Client: Which surface of bacterial translation initiation factor IF-1 does this nanobody cover? Both chains are numbered sequentially.

Target: MSKEELIEMRGKVDEVLPDSRYRVTLENGHQLVAYTGGKMRRHNIRVIAGDAVSLELSPYDLTKGRITFRHIAGRPPISPRR

Starting binder: QVQLQESGGGLVQAGGSLRLSCAASGNSVNFLFMGWYRQAPGKEREFVASISINGREIYADSVKGRFTISRDNAKNTVYLQMNSLKPEDTAVYYCAVDVAKTSGTSGASMYWGQGTQVTVSS

Co-folded model of the target and the binder:
């Protein structure tokens, strides 16, 4: 299996869709449809609208993403630092 | 490492126009999203506009119809054409880029510029 390039991003779940899909708005404003990764499914991590999530995107399809983590506390801030 | 160079800020009268530029350079050639944010004194940083490498543009409601984002992929440069400027557009404008990284490596996927001041006088 070759190395994969990816984009790590954060976003907020707007809507739960059928078939374990989720509409997500990324912190850069773009929207995509995401799915949960196998690790999250194996641990029964439920994702609902309003949740802050971390995602991985493929550079070859920016309209889809894989949710890798649900943030429960310390929601990702919009930080103006620098 | 990614470096961002912003330019084009300044002082302009209400109703005027400015064009911001941000050139990105570094080890990555895949600047998959490029965008602009702004922060006015005493306020939180807010999203302004973003454009994907495939040309999809997203705008905040407050700037739709007045601002246009574009990019030149050969130069890795993003632009923000700001027309019909209002005093409430006064802010420091920040460029930001999102880059691909190799799975399993450390490093950031997002990089920020230093900011450029835009001041719109009434």
């Amino acid at each position: 299996m070759s190395k994969e390039e990816l984009i790590e991003m954060r976003g907020k779940v707007d809507e739960v869709l059928p078939d374990s899909r989720y509409r997500v708005t990324l912190e850069n404003g773009h929207q995509l449809v995401a799915y949960t990764g196998g690790k999250m499914r194996r641990h029964n991590i439920r994702v609902i609208a309003g949740d802050a999530v971390s995602l991985e995107l493929s550079p070859y399809d920016l309209t889809k993403g894989r949710i890798t983590f649900r943030h429960i506390a310390g929601r990702p801030p919009i930080s103006p630092r620098r | 490492q990614v470096q961002l160079q912003e330019s084009g800020g300044g002082l302009v009268q209400a109703g005027g126009s400015l064009r911001l530029s941000c050139a990105a350079s570094g080890n990555s050639v895949n600047f998959l999203f490029m965008g602009w944010y702004r922060q006015a004194p005493g306020k939180e940083r807010e999203f302004v506009a973003s454009i994907s490498i495939n040309g999809r543009e997203i705008y905040a409601d407050s700037v739709k119809g007045r601002f246009t984002i574009s990019r030149d992929n050969a130069k890795n440069t993003v632009y923000l054409q700001m027309n019909s400027l209002k005093p409430e557009d006064t802010a420091v404008y920040y460029c930001a880029v999102d880059v691909a990284k190799t799975s399993g490596t450390s490093g950031a996927s997002m990089y920020w510029g230093q900011g450029t001041q835009v001041t719109v006088s009434s």

Consultant: It covers a patch of strands and loops, with target I7, M9, L57 and L62 offering hydrophobic surface and E8, N28 and H30 offering polar groups. All structures and binding outcomes here are computed, not measured.

Client: In CDR1, binder F33 lies against target M9, H30, L57 and L62. After F33R, is predicted binding more or less avid?

Consultant: Far less avid, it seems. No reliable pose emerges, probably because a charged, flexible chain suits this largely hydrophobic patch poorly.

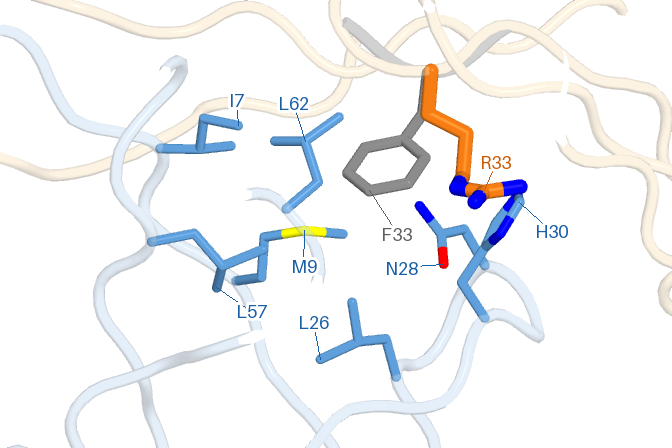
F33R near target M9, H30, L57 and L62, with the old side chain gray, the new one orange and target residues blue. Only one of the repeated predictions is pictured each time, with dashes for its possible hydrogen bonds; some don't hold up in repeat predictions, and the text doesn't count them.

Client: In CDR2, binder I58 touches target G29 and H30. Does I58S make a better binder?

Consultant: No, it is predicted to be about the same, so the baseline stays. In a shifted pose, serine touches H30 and hydrogen-bonds to the target's Q31 backbone. That may offset weakened CDR3 contacts.

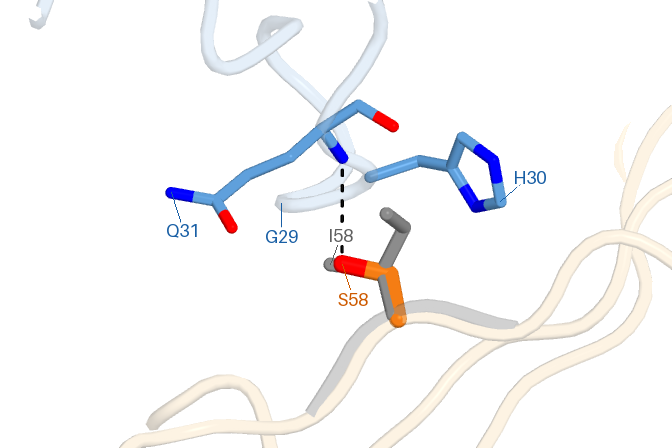
I58S beside target G29, H30 and Q31.

Client: Back at binder F33 and its hydrophobic patch, might F33I be expected to bind more poorly?

Consultant: Yes, much poorer binding is expected, with no dependable pose. Hydrophobicity alone seems insufficient; the ring's size and flat shape probably matter.

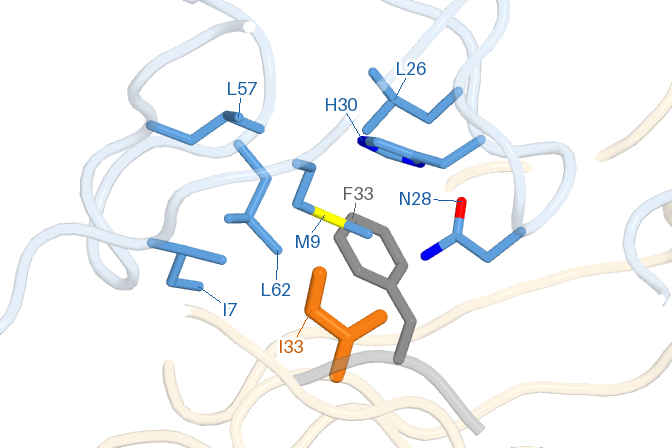
F33I near target M9, L26, H30, L57 and L62.

Client: In CDR3, binder S103 makes a backbone hydrogen bond with target E4 and touches L6. What is the expected outcome of S103W?

Consultant: Likely impaired relative to the baseline. Tryptophan still touches L6, but the backbone bond goes, as does binder K101's salt bridge to target E8. Its bulk may unsettle the loop.

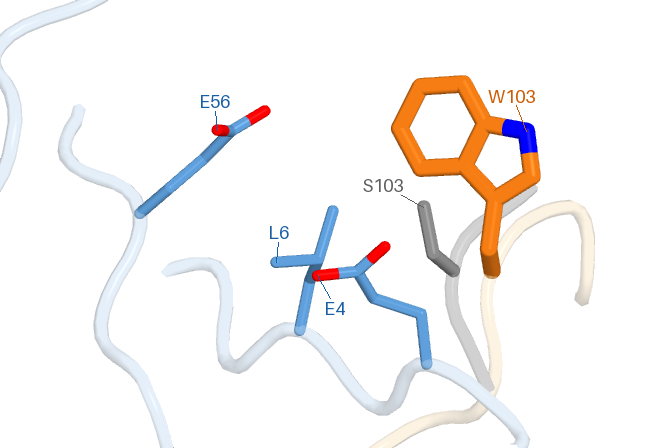
S103W with target E4, L6 and E56.

Client: Besides that salt bridge, binder K101 contacts target L6 and E8 and bonds backbone to backbone with L6. Would you expect K101P to destabilise the complex?

Consultant: Yes, it is likely destabilised. The pose shifts and proline makes no lasting contact. It lacks both the charge and the backbone NH, which may explain the loss.

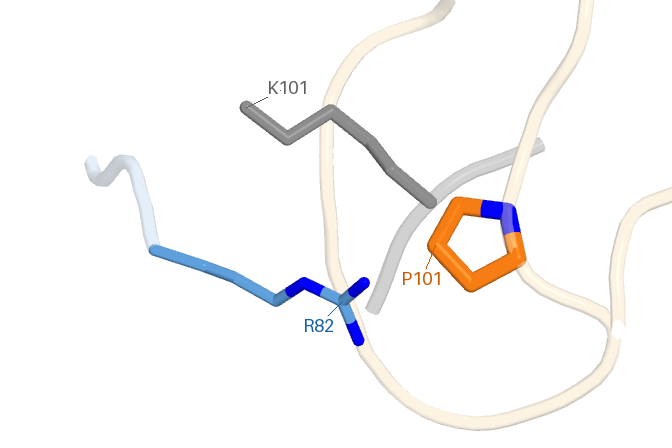
K101P with target R82.

Client: Binder S52, in CDR2, only grazes target H30 and L62. After S52L, is modelled binding more or less avid?

Consultant: Much less avid, it seems, and the binder cannot be placed with confidence. There may be too little room for leucine.

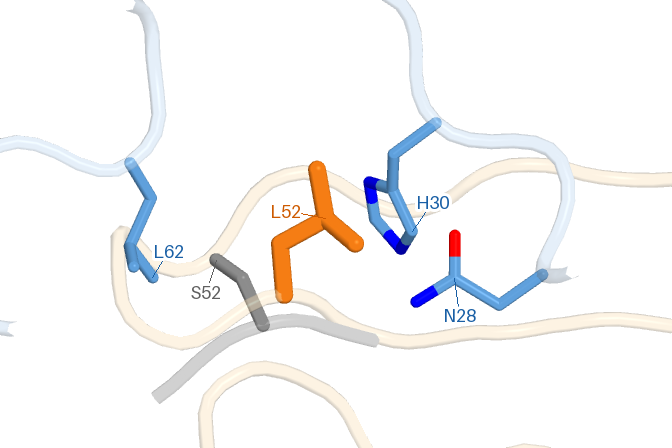
S52L near target N28, H30 and L62.

Client: Binder F33 covers the hydrophobic patch, while binder S50 and D98 hydrogen-bond to target H30 and N28, respectively. Does F33L/S50T/D98N make a better binder?

Consultant: No, a far worse one is predicted, without a trustworthy pose. Losing the ring is a plausible cause, but the three effects cannot be separated.

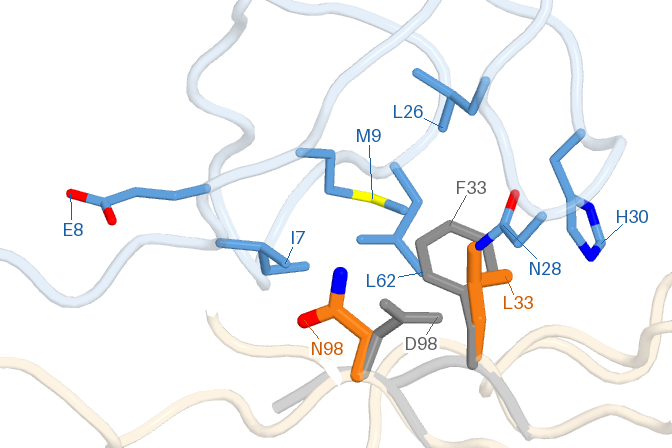
F33L and D98N near target M9, N28, H30 and L62.

Client: In CDR3, binder S109 touches target E8 and hydrogen-bonds to its backbone. Might S109L be expected to bind more poorly?

Consultant: Yes, poorer binding is expected, and the pose is uncertain. Leucine removes the hydroxyl and adds hydrophobic bulk beside an acidic residue, either of which could hurt.

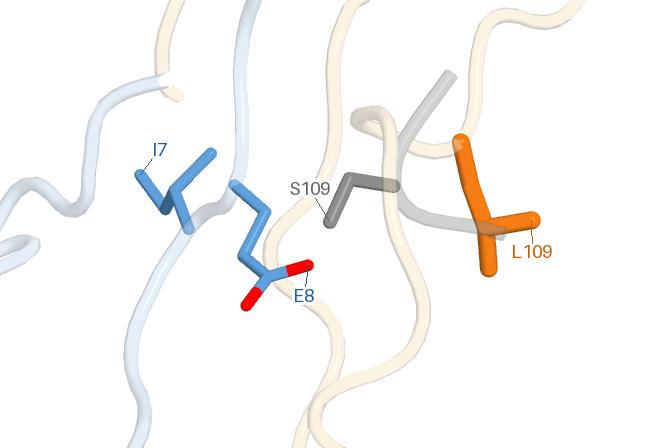
S109L beside target I7 and E8.

Client: Binder S50 bonds to target H30, binder T102 touches target K3, and binder G107 skims target E8. What is the expected outcome of S50G/T102Q/G107A?

Consultant: Likely severely impaired, with no convincing pose. Glycine cannot make serine's side-chain hydrogen bond, though either CDR3 mutation could also be responsible.

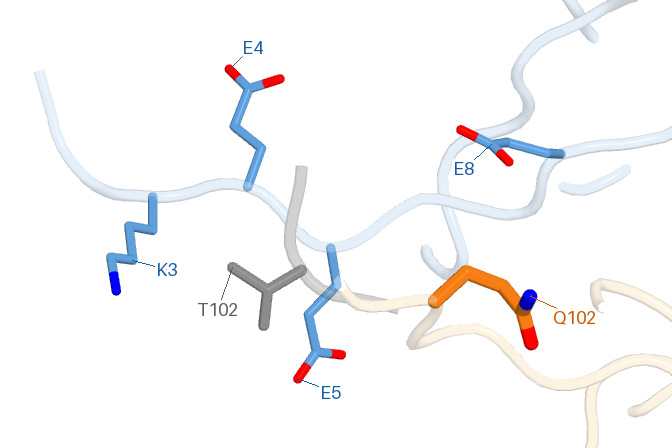
T102Q near target K3, E4, E5 and E8.

Client: In CDR1, binder L32 rests against target I7, P59 and L62. Would you expect L32V to destabilise the complex?

Consultant: No, it is likely stabilised, and this variant becomes the baseline. Valine keeps I7 and L62 but loses P59, while binder R56 gains contact with target H30. A shorter hydrophobic side chain may let the neighbouring loops settle better.

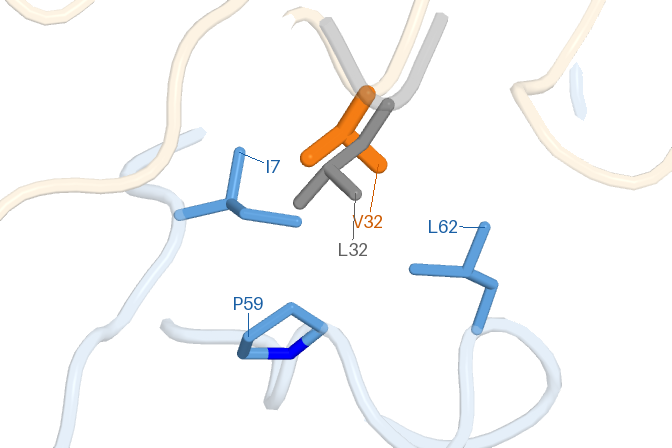
L32V with target I7, P59 and L62.

Client: Binder S106, in CDR3, has no persistent target contact. After S106G, is predicted binding more or less avid?

Consultant: More avid, it seems, so G106 joins V32 in the baseline. Glycine makes no steady contact either, and binder D98 loses its hydrogen bond to target N28. The contacts don't explain the gain; perhaps the loop turns more easily.

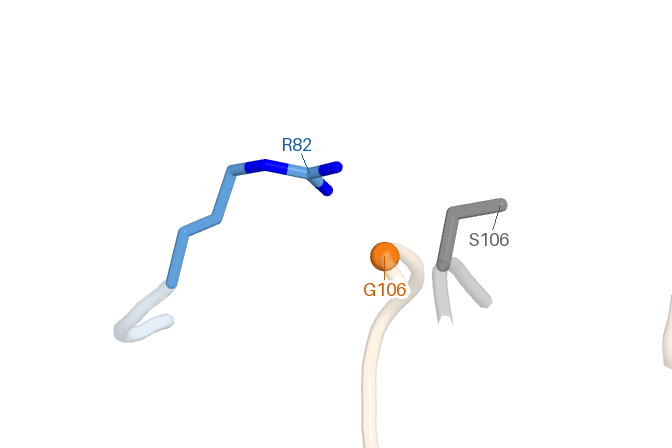
S106G with target R82.

Client: Binder F33 now also touches target N28, binder S50 bonds to target H30 and the N28 backbone, and binder S109 bonds to the target's E8 backbone. Does F33S/S50L/S109T make a better binder?

Consultant: No, it is predicted to be far worse, with no credible pose. The ring and S50's hydroxyl disappear together, so no single mutation can be blamed.

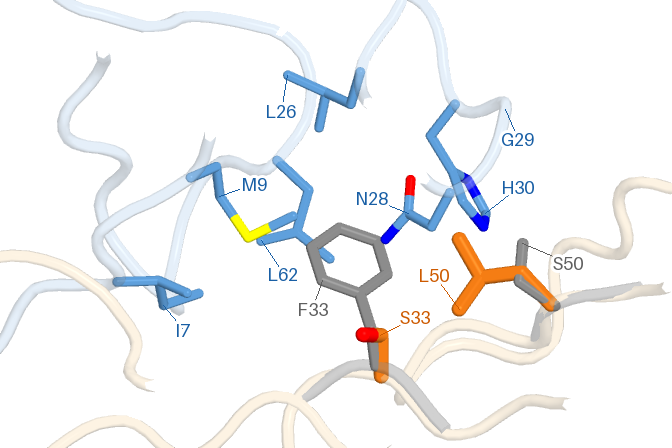
F33S and S50L near target M9, N28, H30 and L62.

Client: In CDR3, binder D98 now rests on target M9. Might D98T be expected to bind more poorly?

Consultant: No; binding should be similar, and D98 stays. Threonine keeps the M9 contact, suggesting that the negative charge is dispensable here.

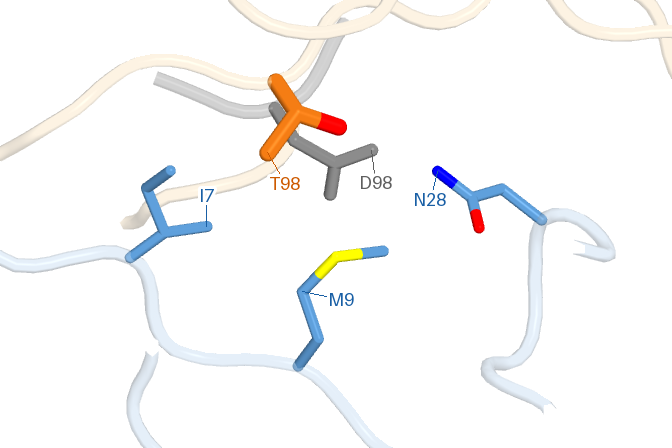
D98T with target I7, M9 and N28.

Client: In CDR2, binder R56 leans on target H30. What is the expected outcome of R56V?

Consultant: Likely comparable to the baseline, which is retained. Valine also touches H30, so that contact apparently needs neither arginine's length nor its charge.

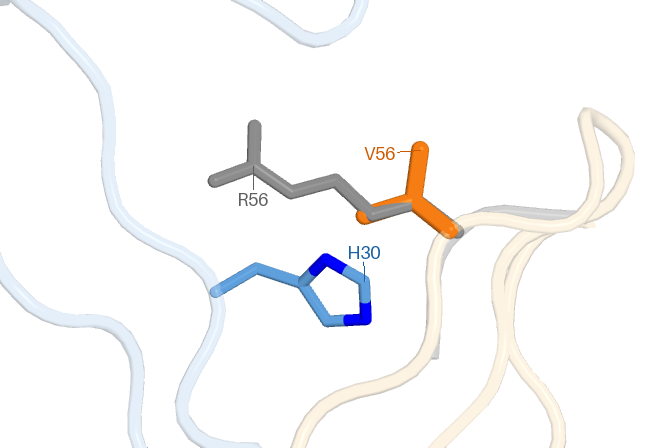
R56V beside target H30.

Client: Binder N54, also in CDR2, just brushes target L62. Would you expect N54F to destabilise the complex?

Consultant: No, stability likely stays about the same, and N54 remains. The ring lies against L62 and binder D98 gains a salt bridge to target R81, while binder S103 loses target L6. Extra contacts need not bring a predicted gain.

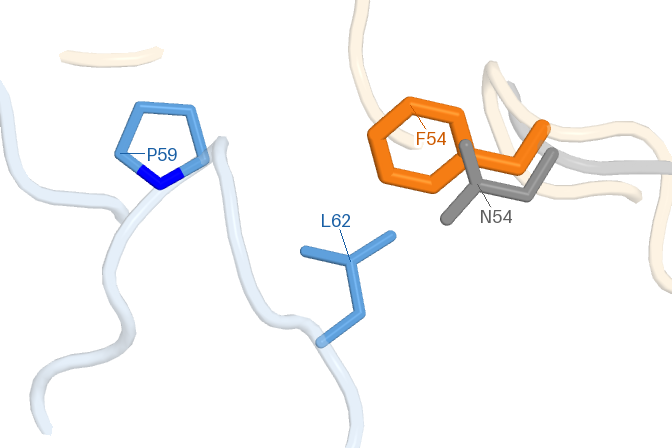
N54F with target P59 and L62.

Client: Binder R56 touches target H30, binder I58 touches target G29 and H30, and binder G107 has no steady partner. After R56D/I58Q/G107Y, is modelled binding more or less avid?

Consultant: More avid, it seems, and all three enter the baseline. The pose shifts, and binder D56 meets target T63. Binder Q58 hydrogen-bonds to target H30 and the Q31 backbone. Binder Y107 spreads over target E8, M9, R10 and S54, hydrogen-bonding to S54. Better polar pairing and wider coverage may both help, but no mutation earns the credit alone.

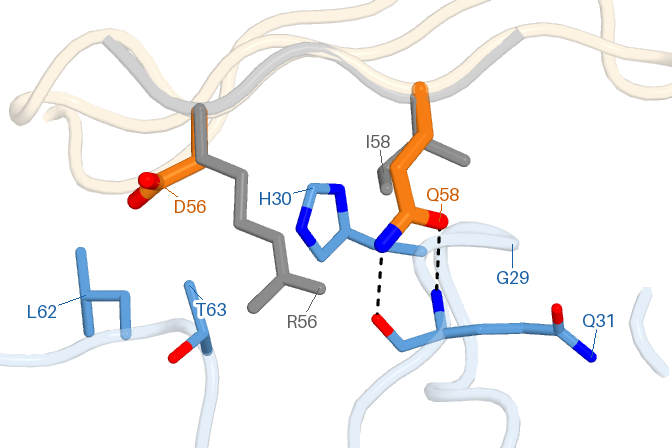
I58Q and R56D with target G29, H30, Q31, L62 and T63.

Client: In CDR3, binder G104 scarcely reaches target E8. Does G104L make a better binder?

Consultant: No, a worse one is predicted. Leucine finds no steady partner, although binder V32 regains target L62, lost in the preceding shift. The contacts don't explain the decline; the loop may need glycine's flexibility.

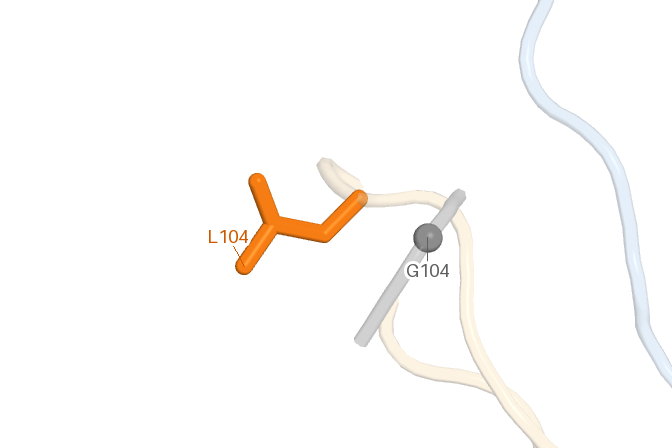
G104L, with no target residue close enough to be drawn.

Client: Which design is best overall?

Consultant: The one carrying L32V/R56D/I58Q/S106G/G107Y. It is predicted to bind far better than the starting nanobody, with a confidently modelled interface.

Final binder: QVQLQESGGGLVQAGGSLRLSCAASGNSVNFVFMGWYRQAPGKEREFVASISINGDEQYADSVKGRFTISRDNAKNTVYLQMNSLKPEDTAVYYCAVDVAKTSGTGYASMYWGQGTQVTVSS

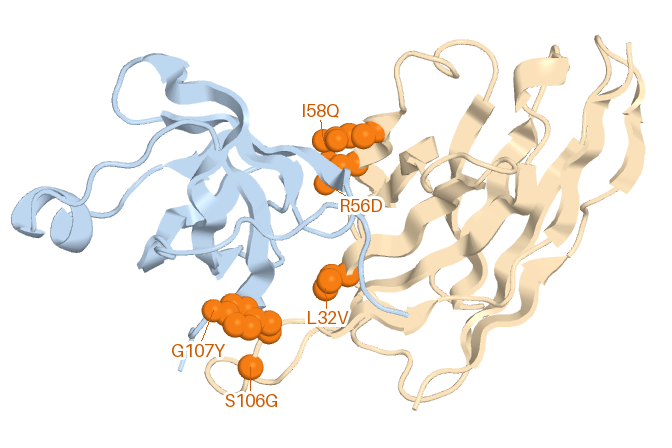
The final complex, with the target pale blue, the binder pale orange and side chains that differ from the start as orange spheres.

Client: What does this target want from a binder?

Consultant: The predictions favor phenylalanine at binder position 33, against target M9, L26, H30 and L57, with a compact valine at 32 against target I7. Around target H30, they favor small serines at binder 50 and 52, and accommodate a hydrogen-bonding glutamine at 58. Binder Y37 and D98 bond to target N28. In CDR3, glycines at 104 and 106 are favored, while Y107 covers the target's E8 to R10 stretch, though its benefit is seen only together with D56 and Q58.

Binder positions 54, 56, 58 and 98 tolerate the single substitutions tried. The predictions argue against replacing F33, putting proline at 101, or adding bulky hydrophobic side chains at 52, 103, 104 or 109.